# Fitting a minibinder to a CENP-V/GFA domain

We start with a helical minibinder of 79 residues, modelled with its third and fourth helices against a CENP-V/GFA domain-containing protein from Rhodobacterales.

Target: MIEGHCDCGGVAVRLAKAPNRINACPCGYCRQIGAQWSYFKPANVTVTGQTHGYTRAAHRIDFRRCATCGTLICWQPRGGDMSVMGVHMLLFPEKLRAGIPLTGDPLWDGAK

Starting binder: GKYARRLEKLLKRVEKADSEREVERVANEAQAVLKEMMKEVPDDDVHFLSHMAGALDGDDLDAEVARDIIKAVLEWLSQ

Here is the predicted structure of the unmutated complex.
Amino acid sequence: MIEGHCDCGGVAVRLAKAPNRINACPCGYCRQIGAQWSYFKPANVTVTGQTHGYTRAAHRIDFRRCATCGTLICWQPRGGDMSVMGVHMLLFPEKLRAGIPLTGDPLWDGAK
Amino acid sequence: GKYARRLEKLLKRVEKADSEREVERVANEAQAVLKEMMKEVPDDDVHFLSHMAGALDGDDLDAEVARDIIKAVLEWLSQ
């Protein structure tokens, strides 16, 4: 079972399969919190528990965080148009993430 | 603009793609376009483009995902 949770345990995330790639988004928000992302079809991701959303300027994706402790959980498309979502991989045990390269993430060059 | 035309061509290719290899080629080319765009946009837009480009190299990439991402970026450019 591939399962992660927020700090307080109120939100859990289950993955149908382990990621092969992890993305470190260079935008100011993601850099500030050290977020690490993998991308899956929503059918492969189960999120349980209460979350709050935060939408950035593009209005296309909705960042979800635990309603109680604020831990970043995932992002999902606004309006349900896209067939992909992002999962915050630091929710999961380090052993799941160990050895998965950030190499092959073409975005890690900083926005400045 | 030049980015929209490049992405429109890639959208047509993925819609016609009949192999996983061609989908991967389109996704890689689309990702390169998004990376160029990220160098020219404000941080809030870097956020959006970064996640779209990441998904183009994601664990569940297929024709549907590639098509939806390219469409989303084109819609964003038209606003």

The binder's third helix runs from target Cys27 and Arg56, across Trp75 and Tyr39, to Arg21. An acidic loop then meets target Lys17 and Lys41, and the fourth helix returns along target Ser83 and Met82. Every structure and binding effect we discuss is computed rather than measured.

## A53M + A55E

Binder Ala53 has no steady contact, while Ala55 rests against target Tyr39 and Val84. This variant scores far below the starting design. The prediction cannot place it reliably, so we have no contacts to interpret, though a charge would plausibly be unwelcome beside that ring and valine.

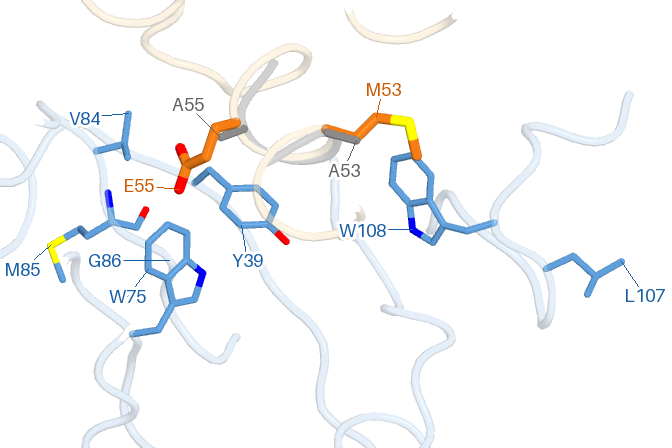
A55E and A53M near target Tyr39, Trp75 and Val84, with old side chains gray, new ones orange and target residues blue. Here and below, any dashes link polar atoms that lie close in one sampled model; the discussion ignores those that don't recur across predictions.

## H47D + A53K + D60E

Binder His47 touches target Cys27, Arg56, Ile61 and Phe63, and Ala53 makes no lasting contact. In the loop, Asp60 pairs with target Lys17 and hydrogen-bonds to Asn44 and the Lys41 backbone.

The combination comes out ahead in the prediction, and we carry all three mutations forward. Asp47 forms a salt bridge with target Arg56, Glu60 keeps the loop's interactions with a longer reach, and Lys53 grazes target Asp105. Better charge matching may explain the gain, but we cannot credit any one mutation.

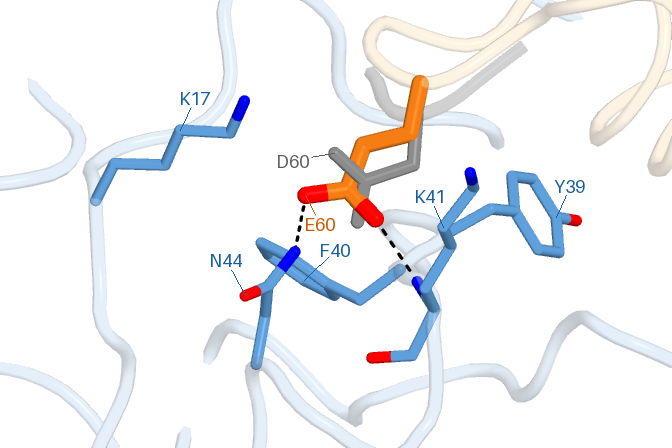
D60E beside target Lys17, Phe40, Lys41 and Asn44.

## A55G + E60S + Q79D

Binder Ala55 sits on target Tyr39 and Val84, Glu60 pairs with target Lys17, and Gln79 hydrogen-bonds to target Arg60. Changing them is predicted to be damaging. Asp79 gains a salt bridge to that arginine, but Gly55 hardly reaches its neighbours, and Ser60 loses target Lys17 and Asn44. Those losses probably outweigh the new ion pair.

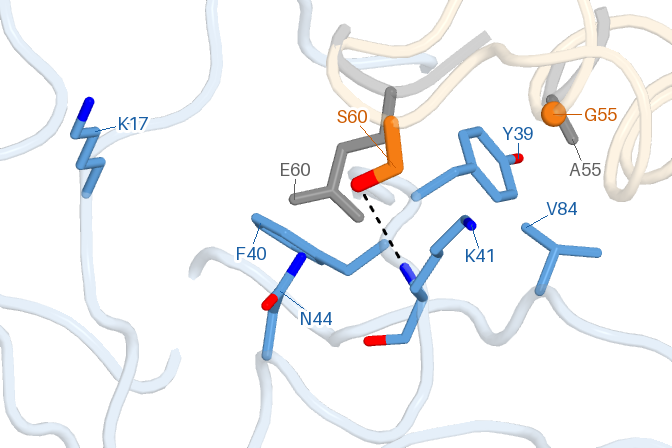
E60S and A55G with target Lys17, Tyr39, Asn44 and Val84.

## H51Q + A72F

Binder His51 lies among target Cys25, Trp37 and Phe63, hydrogen-bonding to Tyr39 and Trp75. Ala72 only brushes target Arg60 and Met82.

This pair scores above the best design so far and takes its place. Gln51 preserves the hydrogen bonds, while Phe72 spreads across target Arg60, Pro77, Arg78, Gly80 and Met82. The ring seems to cover surface that alanine left unused, although either mutation could contribute.

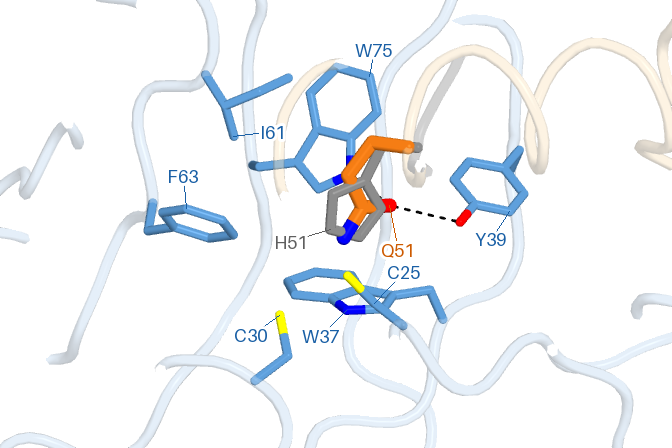
H51Q among target Trp37, Tyr39, Ile61 and Trp75.

## D47S + D57G + W76F

Binder Asp47 and Asp57 form salt bridges with target Arg56 and Arg21, respectively, and Trp76 lies against target Ala58 and Arg60. The substitutions are predicted to be tolerated, with little change, and we do not keep them. Ser47 hydrogen-bonds to target Arg56, Gly57 retains the backbone bond to Arg21, and Phe76 covers the same residues as tryptophan. Neither salt bridge appears indispensable.

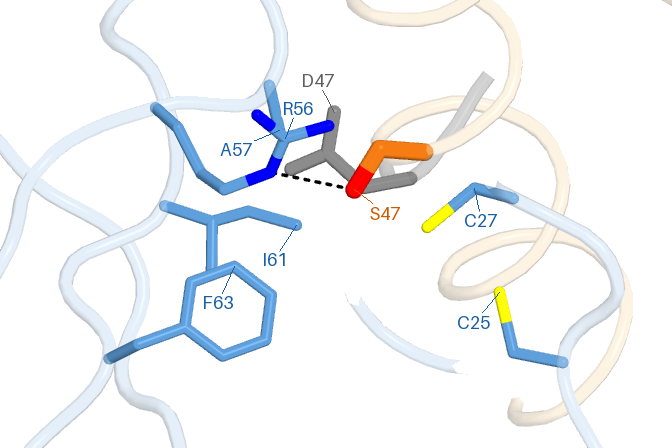
D47S near target Cys27, Arg56 and Ala57.

## G54Y + A55F

Binder Gly54 skims target Asn23 and Tyr39, next to Ala55 on target Tyr39 and Val84. With rings at both positions, the variant comes out far behind in the prediction. Tyr54 reaches target Asp105 and Phe55 reaches Phe40 and Met85, yet binder Asp43 loses its bonds to target Arg56. The added bulk may shift the whole helix.

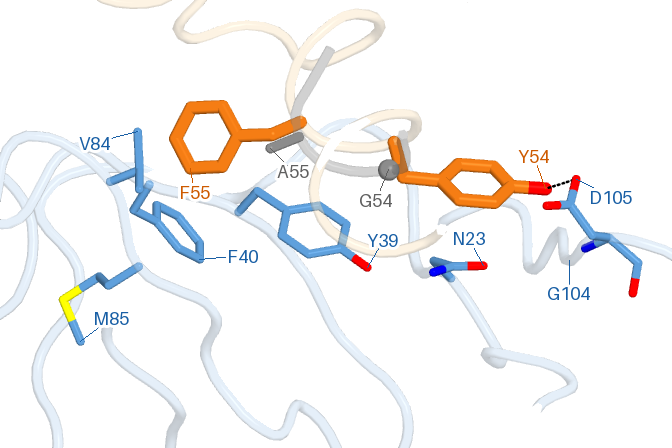
A55F and G54Y with target Asn23, Tyr39, Val84 and Asp105.

## Q51I + A55E + D57Y

Binder Gln51 hydrogen-bonds to target Tyr39 and Trp75, Ala55 touches Tyr39 and Val84, and Asp57 pairs with Arg21. The result scores far below the best design so far. Ile51 cannot supply those hydrogen bonds, Tyr57 gives up the salt bridge, and Glu55 sits among target Tyr39, Trp75 and Val84. Burying a charge there is a likely cost.

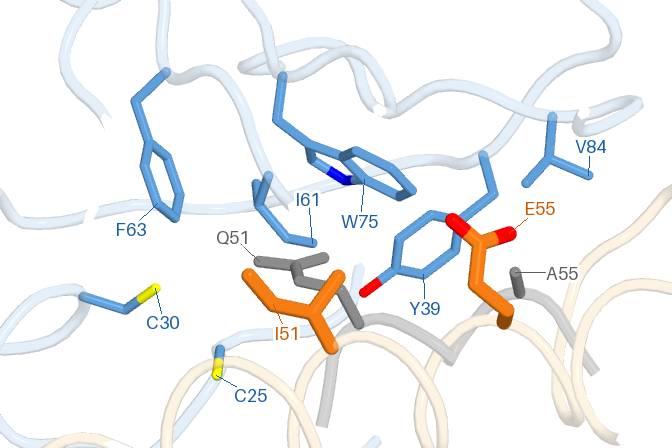
Q51I and A55E among target Tyr39, Phe63, Trp75 and Val84.

## K39H + A55Y + F72L

Binder Lys39 has no steady partner, Ala55 meets target Tyr39 and Val84, and Phe72 covers the patch around target Pro77. These mutations are predicted to be severely damaging. His39 finds target Trp108 and Tyr55 bonds to the target backbone at Phe40 and Lys41, but Leu72 retains only Met82. Crowding at binder position 55 and lost coverage at 72 could both matter.

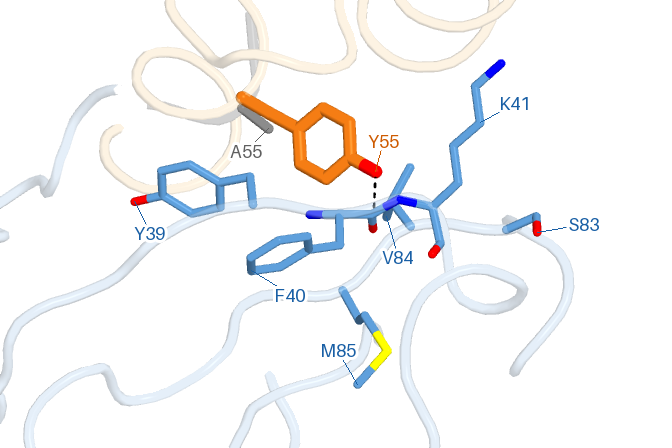
A55Y beside target Tyr39, Phe40, Lys41 and Val84.

## K35W + F48M + E64D

Binder Lys35 grazes target Asp105, Phe48 contacts Ala58, Arg60 and Ile61, and Glu64 pairs with Lys41. The variant scores level with the best design so far, which stays. Trp35 picks up target Pro106, Met48 keeps Arg60 and Ile61, and the shorter Asp64 loses its salt bridge. Small gains and losses may cancel.

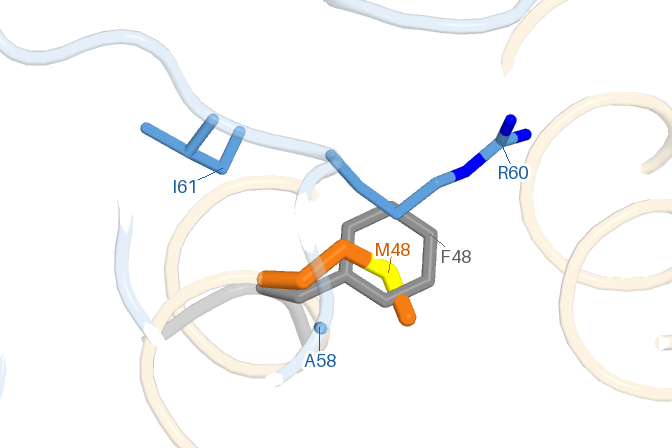
F48M against target Ala58, Arg60 and Ile61.

## M52Y + E64H + E75H

Binder Met52 nestles against target Trp75 and Met82, Glu64 pairs with Lys41, and Glu75 lightly touches the region around Arg60. In the prediction, this set falls far behind. Tyr52 trades target Met82 for Val84, neither histidine makes much contact, and binder Phe72 slips off target Pro77 and Gly80. A rigid ring may fit less well than flexible methionine, though the lost negative charges could also count.

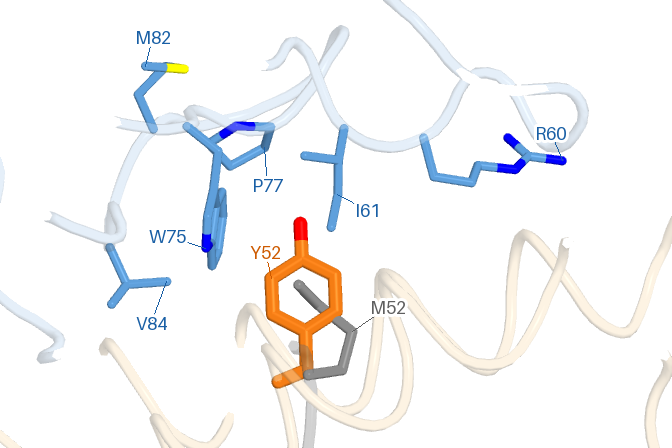
M52Y near target Trp75, Pro77, Met82 and Val84.

## D18E + Q31M + D45Y

Binder Asp18 and Gln31 have no steady target contacts, while Asp45 hydrogen-bonds to the backbone of target Ala58. This combination is predicted to be advantageous and becomes the best design so far. Tyr45 lies over target Ala57 and Ala58, and binder Asp44 gains a backbone bond to Ala57 while losing its salt bridge to Arg56. Glu18 and Met31 remain out of contact, so the ring covering those small nonpolar residues is the likeliest explanation.

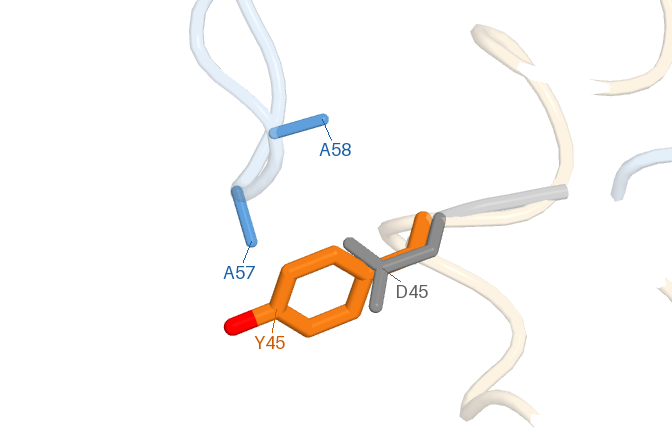
D45Y beside target Ala57 and Ala58.

## S50Y + I69L

Binder Ser50 sits lightly by target Asn23, Cys25 and Pro26, and Ile69 brushes target Met82. The pair scores well below the best design so far, a large drop. Tyr50 extends to target Asp105 and Leu69 adds Val84, but binder Asp43 loses its hold on target Cys27 and Gly28. Perhaps the tyrosine wedges that end of the helix away.

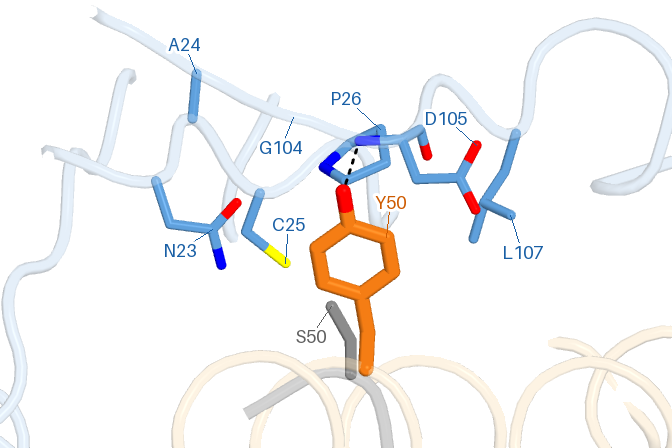
S50Y with target Cys25, Pro26 and Asp105.

## D44E + E75L

Binder Asp44 touches target Ala57 and bonds to it backbone to backbone, while Glu75 just reaches target Arg60. Both changes together are predicted to be tolerated, with no real gain, and are left behind. Glu44 repeats the old contacts and Leu75 stays peripheral, suggesting that these side chains have some freedom.

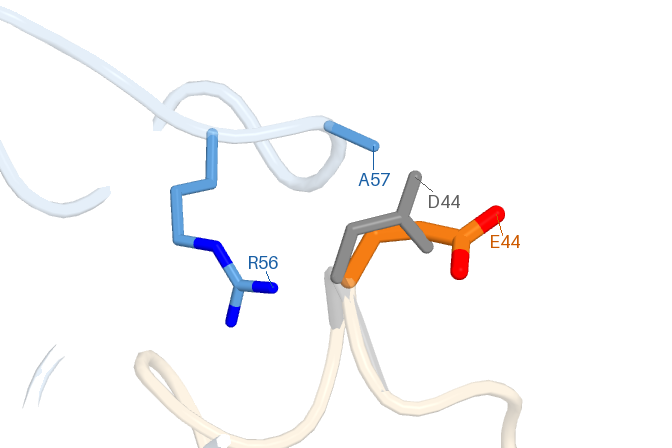
D44E near target Arg56 and Ala57.

## S50L + Q51F

Binder Ser50 skirts target Cys25 and Pro26, and Gln51 hydrogen-bonds to target Tyr39 and Trp75. The more hydrophobic variant comes out behind in the prediction. Leu50 reaches target Trp108 and Phe51 settles among the target's aromatic residues, but without glutamine's hydrogen bonds. Binder Asp43 again leaves target Cys27 and Gly28, as it did with Tyr50, which suggests limited room at position 50.

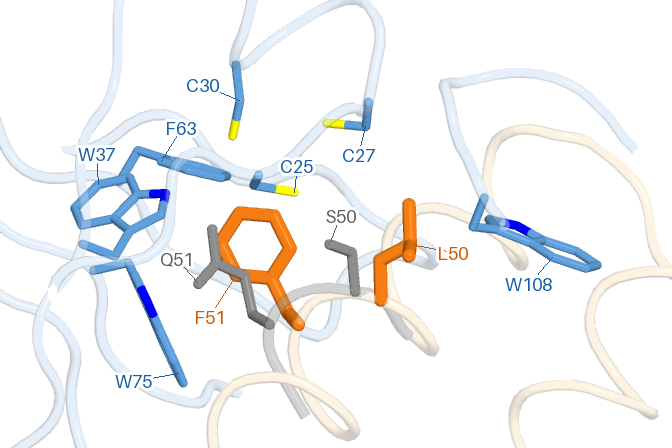
Q51F and S50L among target Cys25, Trp37, Trp75 and Trp108.

## Y45D + D47G + D57G

Binder Tyr45 covers target Ala57 and Ala58, while Asp47 and Asp57 pair with target Arg56 and Arg21. This variant scores below the best design so far. Asp45 and Gly47 make only glancing contacts, and Gly57 keeps just its backbone bond. Since D57G appeared in a tolerated set, the thinner packing at 45 and 47 is more suspect.

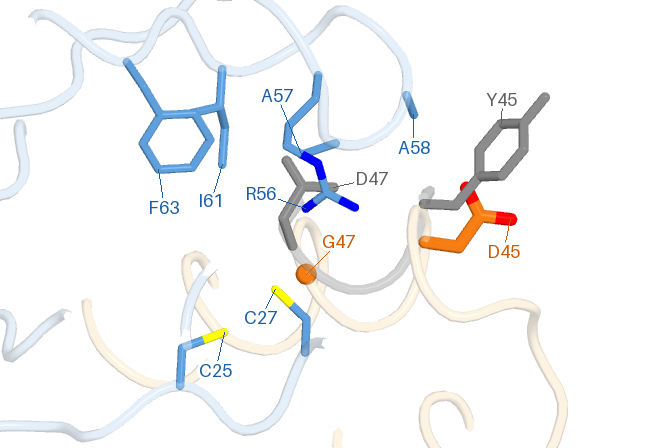
D47G and Y45D with target Cys27, Arg56, Ala57 and Ala58.

## D47M + Q51K + V65D

Binder Asp47 pairs with target Arg56, Gln51 bonds to Tyr39 and Trp75, and Val65 grazes Lys41 and Ser83. The predicted damage from these mutations is large. Asp65 gains a salt bridge to target Lys41, but Met47 offers only packing, and Lys51 sits among target Trp37, Phe63 and Trp75 without the hydrogen bonds. An unpaired charge in that pocket is probably costly.

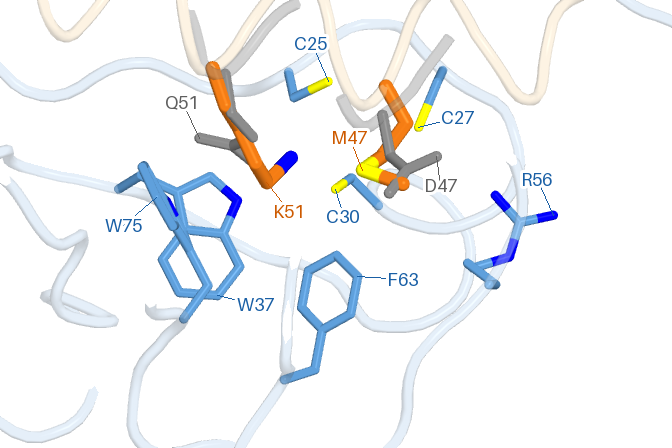
Q51K and D47M near target Trp37, Arg56, Phe63 and Trp75.

## K2R + Y45D + D47S

Binder Lys2 has no steady contact, Tyr45 lies on target Ala57 and Ala58, and Asp47 pairs with target Arg56. The variant ends up behind in the prediction. Arg2 stays out of contact, Ser47 hydrogen-bonds to target Arg56, and Asp45 scarcely meets Ala58. D47S was tolerated in other company, so losing the tyrosine is the likelier cause.

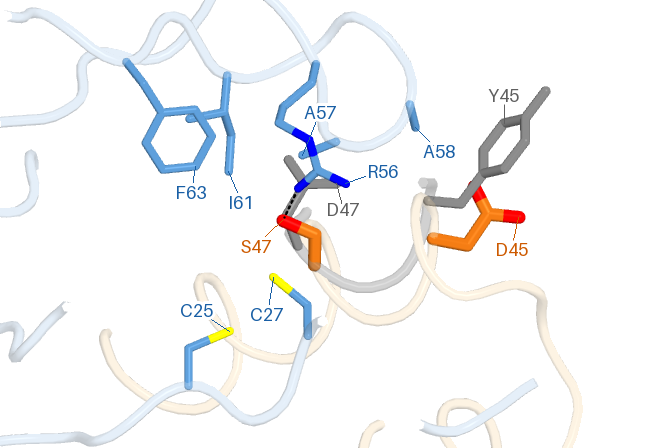
D47S and Y45D beside target Arg56, Ala57 and Ala58.

## What the target asks of a binder

The best design overall carries D18E + Q31M + D45Y + H47D + H51Q + A53K + D60E + A72F. It scores far above the start, with a confidently predicted interface.

Final binder: GKYARRLEKLLKRVEKAESEREVERVANEAMAVLKEMMKEVPDDYVDFLSQMKGALDGDELDAEVARDIIKFVLEWLSQ

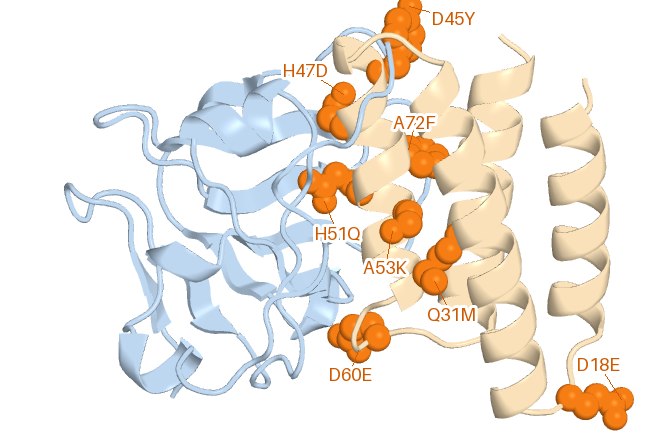
The final complex, with the target pale blue, the binder pale orange and side chains that differ from the start as orange spheres.

Because the mutations came in groups, our lessons about single positions are inferences. At the centre, the predictions favor a neutral hydrogen-bonding residue at binder position 51, facing target Tyr39 and Trp75, with methionine at 52 and alanine at 55. Around that centre they favor aromatic rings on open surface: Tyr45 over target Ala57 and Ala58, and Phe72 over target Pro77 and Met82.

They also favor acidic residues facing the target's positive charges, with binder Asp43 and Asp47 at target Arg56, and Glu60 at target Lys17. Serine can apparently serve at 47, and binder positions 44, 48, 57 and 76 allow some variation.

The predictions argue against bulk at binder positions 50, 54 and 55, charge at 51 or 55, and purely hydrophobic replacements at 51. Extra contacts seem to help only when the third helix stays seated.